# Tuning an antibody against a PTS fructose transporter subunit IIA

The target is PTS fructose transporter subunit IIA from Eubacteriales: MRYCILVSHGTFAPGLHNALGMMAGAGREDILSTSLLDGMDVDTFRENFTELVKGIAAEDEILLFADIIGGSPLTNAVSVLEEKGLLPHTVAMGGMSLPLVLGAAFADADTPLAQTAEEIMADARDQIKVFDLGGDTEDDI

The starting binder is an antibody Fv: VH: EVQLVESGGGLVQPGGSLRLSCAASGFTYRSDIAHWVRQAPGKGLEWVASIYTSSGSTSYADSVKGRFTISADTSKNTAYLQMNSLRAEDTAVYYCARRYLYLMEYWGQGTLVTVSS VL: DIQMTQSPSSLSASVGDRVTITCRASQSISAGLAWYQQKPGKAPKLLIYSASILQSGVPSRFSGSRSGTDFTLTISSLQPEDFATYYCQQQYRSVLTFGQGTKVEIK

The predicted pose of the binder on its target:
């Protein structure tokens, strides 16, 4: 099974998870999120993350998304995944956005994990652009 | 507005080749997925091939593997289906569909391919 | 390849009827199922994606649901414009597959 896991400082990951649910379906068991909240120590975050991923087996795949590269949510999530032997089937990414995690939610099951990550990142980067104020309106999503 | 126009259909003898085109206009984003879907007369829909235009990654139905090739030219906003070694059972209306942000989906009008002696 | 078994192959109904069409996947596809409507001589139109999410502009009388590998399209009150052929399609794997279709005809 392939999991999409969101981690962040503050409530960004749960908020992004909620928005993703509006567009790709709420209550998906393959989409998980947790936070390093203001005032939470790293040990508590690691315990929460460990509980979050307890049902993931070594053969399962993980797309791990974080708010920023090098932040404590990302580095500690990676450390927990390493301790549990899950890192060999993990691709970790930072700078997460709604377009990025949307691509993960709709990715087909046959495309290799690393190729999926490259494709969804390319799509997400294309959405970081100036909106054309003089153009025709696109369809709503 | 987004419009998709298929072209290149026609009558061809078995063993022949055709190249279908799917030209998109009004499409302001580069990253999409292009699909070819065919429908034989009086029959249901059959997916044929797909391409992720950003990576060039492709997939094909078993019925066409080795004979058909999907491609895209992003500078022309056009997807192609090269059909070789055509057979009578390839006779169908061929539709192009494009999907943006995994959610917004557009279809062309279809182009008829007839494979007959 | 994942086979999509659609039933019934056809049905007759009157305007105002509740119509239910089912589609079963040969293996798990999560929520990776779409429903399409096609009228004669026209391209298919996407109605529902991710099993239950309505495409923009689709009337709320259409709904989709999932129970395991069983998927259902429901039209709560059939309208004259809804007489068409309906297809499910799995979109979970890179090789996409349609169901065989369900023709909804006027009674």
């Amino acid at each position: 099974m392939r999991y999409c896991i969101l981690v962040s400082h503050g409530t960004f990951a749960p908020g992004l998870h909620n928005a993703l649910g509006m567009m790709a379906g709420a209550g998906r068991e393959d989409i998980l999120s947790t936070s390093l909240l203001d005032g939470m120590d790293v040990d508590t975050f690691r315990e929460n993350f460990t509980e979050l991923v307890k049902g993931i087996a070594a053969e399962d795949e993980i797309l791990l998304f974080a708010d920023i590269i090098g932040g404590s949510p990302l580095t500690n999530a990676v450390s927990v995944l390493e301790e549990k032997g899950l890192l060999p089937h993990t691709v970790a990414m930072g700078g997460m956005s709604l377009p990025l995690v949307l691509g993960a939610a709709f990715a087909d099951a046959d495309t290799p994990l690393a190729q999926t990550a490259e494709e969804i990142m390319a799509d997400a980067r294309d959405q970081i652009k100036v909106f054309d104020l003089g153009g025709d309106t696109e369809d709503d999503i | 507005e987004v419009q998709l126009v298929e072209s290149g259909g026609g009558l061809v003898q078995p063993g022949g080749s055709l190249r279908l085109s799917c030209a998109a206009s009004g499409f302001t984003y580069r990253s999409d997925i292009a699909h070819w879907v065919r429908q034989a007369p009086g029959k249901g829909l059959e997916w044929v091939a797909s391409i992720y235009t950003s990576s060039g990654s492709t997939s094909y139905a078993d019925s066409v593997k080795g004979r058909f090739t999907i491609s895209a030219d992003t500078s022309k906003n056009t997807a192609y289906l090269q059909m070789n070694s055509l057979r009578a059972e390839d006779t169908a209306v061929y539709y192009c569909a494009r999907r943006y942000l995994y959610l917004m989906e557009y279809w062309g009008q279809g182009t008829l391919v007839t494979v007959s002696s | 390849d994942i086979q999509m078994t659609q039933s019934p192959s056809s049905l007759s109904a009157s305007v105002g009827d509740r119509v239910t069409i089912t589609c079963r996947a040969s293996q798990s596809i999560s929520a990776g199922l779409a429903w399409y409507q096609q009228k004669p001589g026209k391209a298919p139109k996407l109605l529902i994606y991710s099993a239950s999410i309505l495409q923009s502009g689709v009337p709320s009388r259409f709904s989709g649901s999932r129970s395991g590998t069983d998927f259902t399209l429901t039209i709560s009150s059939l309208q004259p414009e809804d007489f068409a052929t309906y297809y499910c399609q799995q979109q979970y794997r890179s090789v996409l597959t349609f169901g065989q279709g369900t023709k909804v005809e006027i009674k």

The site spans target helices carrying hydrophobic Met23, Leu102 and Phe106 and acidic Glu119, Asp123 and Asp126, along with loops that include Asp108, Ala109 and Asp110. Binder residues are marked VH or VL, and each chain is numbered sequentially.

All structures and effects on binding here are a model's predictions, presumably reasonable but not measured. Each variant is compared with the template, the best design up to that point.

## VH S31T and Y100F

VH Ser31 has no stable contact, while VH Tyr100 hydrogen-bonds to target Gln127. What follows from adding a methyl to one and removing the other's hydroxyl?

Predicted binding is about the same, and the template stays. Neither new residue holds a contact, so the bond to Gln127 appears dispensable.

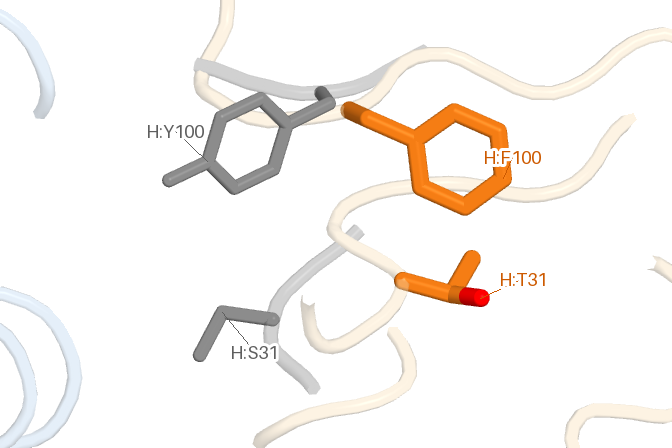
VH S31T and Y100F, with the old side chains in gray overlaid on the new pose in orange, and no target residue (otherwise blue) near enough to draw. Dashes in these pictures mark polar contacts in a single prediction; the text follows the consensus of the predictions, so the two can differ.

## VL Y92L

VL Tyr92, in CDR-L3, rests against target Ala109, and their backbones share a hydrogen bond. Can leucine take its place?

The variant scores far below the template, and the model cannot place it reliably. Leucine has the same backbone groups, so the tyrosine side chain probably helps seat this loop.

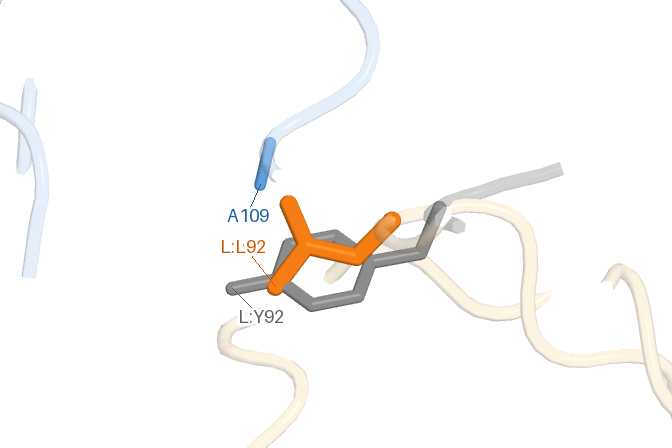
VL Y92L beside target Ala109.

## VH L101E and L103W

In CDR-H3, VH Leu101 touches target Gln127 and Ile141, and VH Leu103 meets target Met23 and Phe106. How do an acid and a large ring fare here?

Predicted binding is far weaker, with no dependable pose. Glutamate may be repelled by the acidic surface, or tryptophan may crowd the hydrophobic patch; the pairing leaves this open.

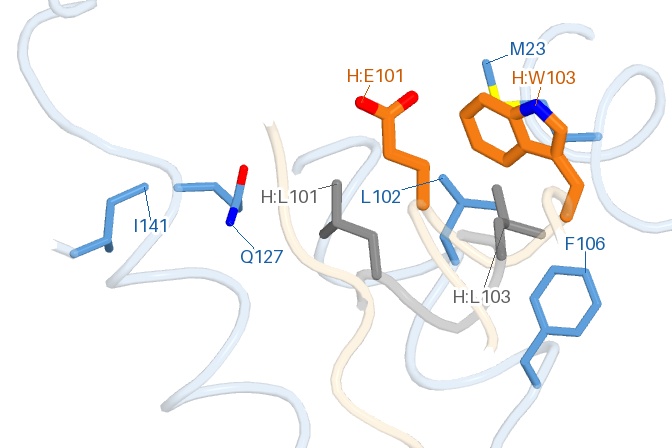
VH L101E and L103W with target Met23, Leu102, Phe106, Gln127 and Ile141.

## VH S55N and Y102F

VH Ser55 hydrogen-bonds to target Glu119. VH Tyr102 lies against target Leu102, Gly103 and Phe106 and hydrogen-bonds to Asp123. Do two conservative edits matter?

Together they are predicted to destabilize the complex greatly, leaving its arrangement uncertain. Phenylalanine keeps the ring but has no hydroxyl to offer Asp123, a plausible cause that this variant alone cannot separate from the asparagine.

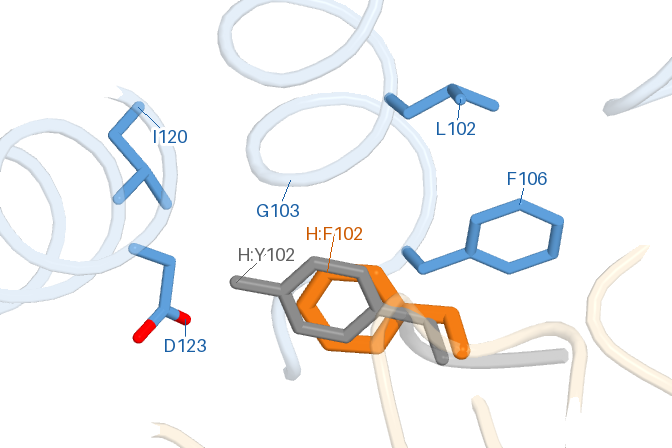
VH Y102F with target Leu102, Gly103, Phe106 and Asp123.

## VH Y52Q and Y102P

VH Tyr52 hydrogen-bonds to target Asp108 and touches Glu119, while VH Tyr102 spans the hydrophobic patch and Asp123. What if glutamine and proline replace these rings?

This variant scores far below the template and finds no convincing position. Lost aromatic surface could be responsible, as could proline's constraint on the CDR-H3 backbone.

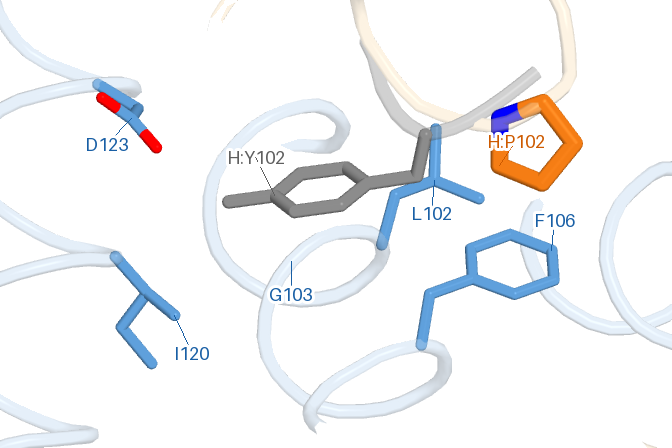
VH Y102P with target Leu102, Gly103, Phe106 and Asp123.

## VL S50W and I53W

In CDR-L2, VL Ser50 grazes target Ala24 and Phe106, and VL Ile53 sits against Ala24 and Gly25. What do two tryptophans do here?

They are predicted to diminish binding sharply, and the pose becomes unreliable. Small target residues let this loop approach closely, perhaps leaving too little room for one or both rings.

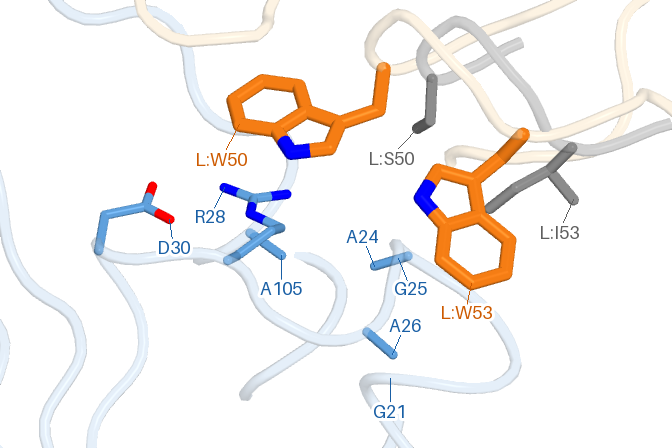
VL S50W and I53W near target Gly21, Ala24, Gly25 and Arg28.

## VH M104T and VL R93S

VH Met104 contacts target Asp139 and Ile141, and VL Arg93 forms a salt bridge with target Asp110. How do shorter, neutral side chains compare?

Predicted binding is much weaker, and no trustworthy complex emerges. Losing the charge pair, methionine's nonpolar contact or both could explain it.

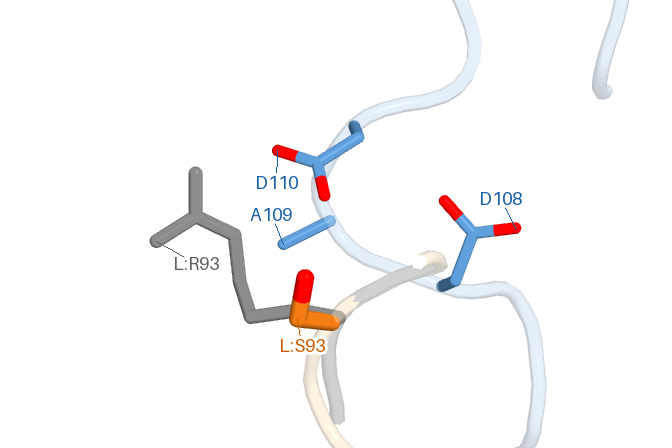
VL R93S overlaid on the template's pose, with target Asp108, Ala109 and Asp110.

## VH L101Y and VL Y49W

VH Leu101 lies by target Gln127 and Ile141, and the framework residue VL Tyr49 leans on target Phe106. What comes of enlarging both?

The pair is predicted to destabilize the complex severely, and its contacts cannot be read with confidence. Either larger side chain might overfill its space.

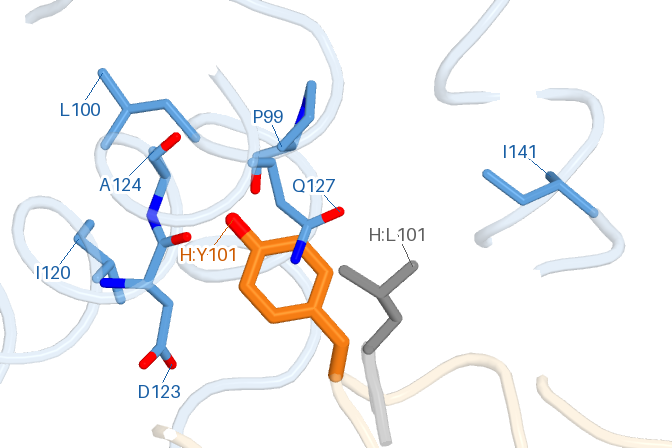
VH L101Y among target Pro99, Leu100, Asp123, Gln127 and Ile141.

## VH S54R

VH Ser54, in CDR-H2, only brushes target Asp123. What changes with a long, positively charged side chain?

The edit is predicted to boost binding, and this variant becomes the template. VH Arg54 lies against target Ala122 and Asp123 and forms salt bridges with Asp123 and Asp126. It likely helps by reaching two acids a helical turn apart.

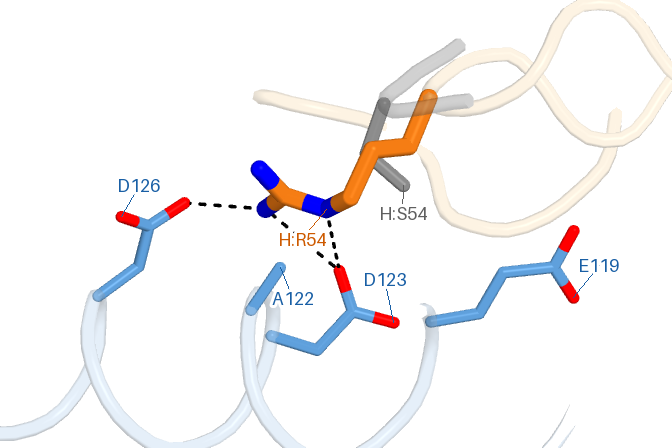
VH S54R with target Glu119, Ala122, Asp123 and Asp126.

## VL I53W and Y92F

In this template, VL Ile53 touches target Gly25, and VL Tyr92 keeps its contact and backbone bond with target Ala109. How does tryptophan fare alongside the loss of a hydroxyl?

The variant scores far below the template, with no settled pose. Both variants containing I53W fare poorly, which casts suspicion on its bulk, but neither isolates it, and Y92F may contribute.

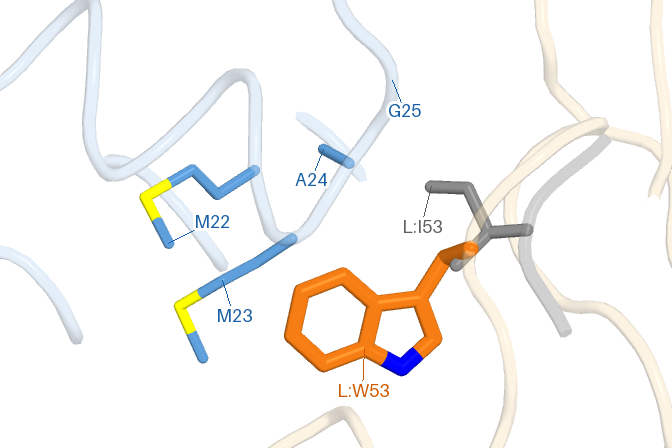
VL I53W beside target Met22, Met23, Ala24 and Gly25.

## VH I33R and VL G32R

Neither VH Ile33 in CDR-H1 nor VL Gly32 in CDR-L1 consistently touches the target. Does arginine at both positions make a difference?

Predicted binding is far stronger, and both edits enter the template. VL Arg32 rests on target Phe106 and hydrogen-bonds to its backbone, while VH Arg33 just reaches Asp123. VH Arg54 loses its close packing with target Asp123, as does VL Ser94 with Asp110. The hold on Phe106 and added charge near an acidic surface may both help, but their shares are unknown.

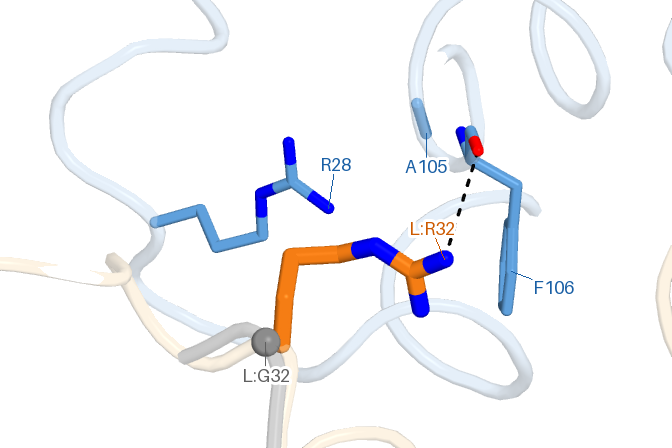
VL G32R with target Arg28, Ala105 and Phe106.

## VH Y100Q and VL L96K

VH Tyr100 now only skims target Gln127, and VL Leu96 has no lasting contact. What do glutamine and lysine bring?

They are predicted to stabilize the complex, and both are carried forward. VL Lys96 forms a salt bridge with target Asp108, VH Gln100 has no regular partner, and VL Ser30 gains a hydrogen bond to target Asp30. The new charge pair is a likely contributor, though it is not tested alone.

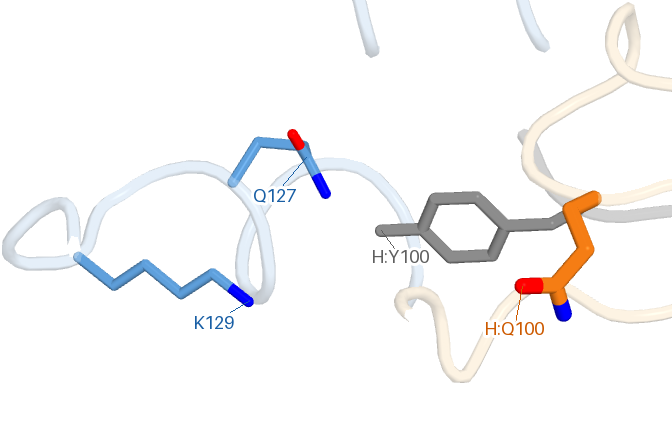
VH Y100Q near target Gln127 and Lys129.

## VH S55N

VH Ser55 still hydrogen-bonds to target Glu119. What does asparagine do on its own?

The variant scores about level with the template, which is retained. VH Asn55 makes the same bond. This points toward Y102F as the trouble in the earlier pairing, although the template has changed since then.

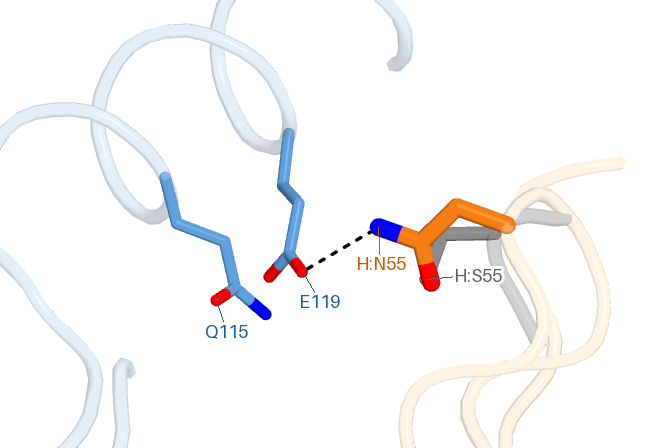
VH S55N with target Gln115 and Glu119.

## VH R33K

In the current template, VH Arg33 forms a salt bridge with target Asp123. Does it matter which basic residue sits here?

Predicted binding is essentially unchanged, so arginine stays. VH Lys33 pairs with target Asp108 instead, and VH Ser55 gains close contact with Glu119. Apparently either cation can find an acidic partner.

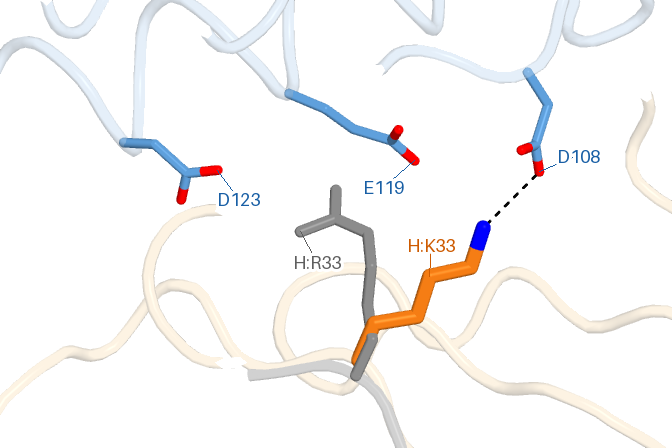
VH R33K with target Asp108, Glu119 and Asp123.

## The design with VH I33R, S54R, Y100Q and VL G32R, L96K

The best design of the series scores far above the start: VH: EVQLVESGGGLVQPGGSLRLSCAASGFTYRSDRAHWVRQAPGKGLEWVASIYTRSGSTSYADSVKGRFTISADTSKNTAYLQMNSLRAEDTAVYYCARRQLYLMEYWGQGTLVTVSS VL: DIQMTQSPSSLSASVGDRVTITCRASQSISARLAWYQQKPGKAPKLLIYSASILQSGVPSRFSGSRSGTDFTLTISSLQPEDFATYYCQQQYRSVKTFGQGTKVEIK

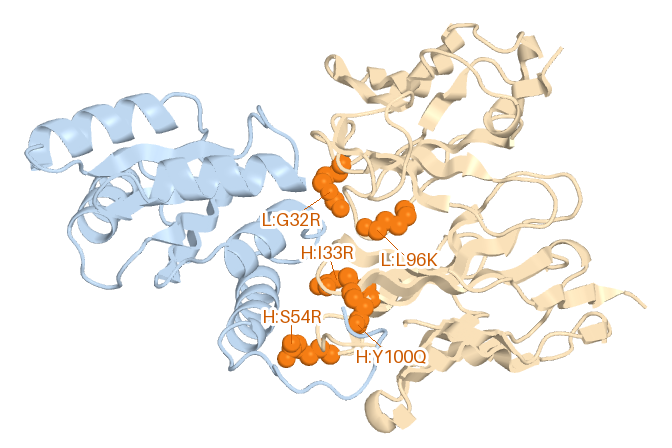
The whole complex, with the target pale blue, the binder pale orange and side chains that differ from the start as orange spheres.

## What this target wants from a binder

The predictions favor a hydrophobic center surrounded by positive charge. VH Tyr102, VH Leu103, VL Tyr49 and VL Arg32 gather around target Phe106. Tyrosine seems suited to VH 102 because it can cover that patch while hydrogen-bonding to target Asp123. VL Tyr92 holds the target loop at Ala109, where leucine is a poor substitute, and VL Arg93 and Ser94 meet Asp110.

Around this center, the favored design uses long basic side chains to reach target acids: VH Arg54 for Asp123 and Asp126, VL Lys96 for Asp108, and arginine or lysine at VH 33. VH 55 accepts serine or asparagine, and VH 31 and 100 appear tolerant of the edits tried.

The predictions discourage replacing VL Tyr92. With less certainty, because the edits come in pairs, they also argue against replacing VH Tyr102, putting tryptophan at VH 103 or VL 49, 50 and 53, placing an acid or a ring at VH 101, and shortening VH Met104 together with VL Arg93. They favor keeping the close contacts intact and adding positive charge where a side chain falls short of the target.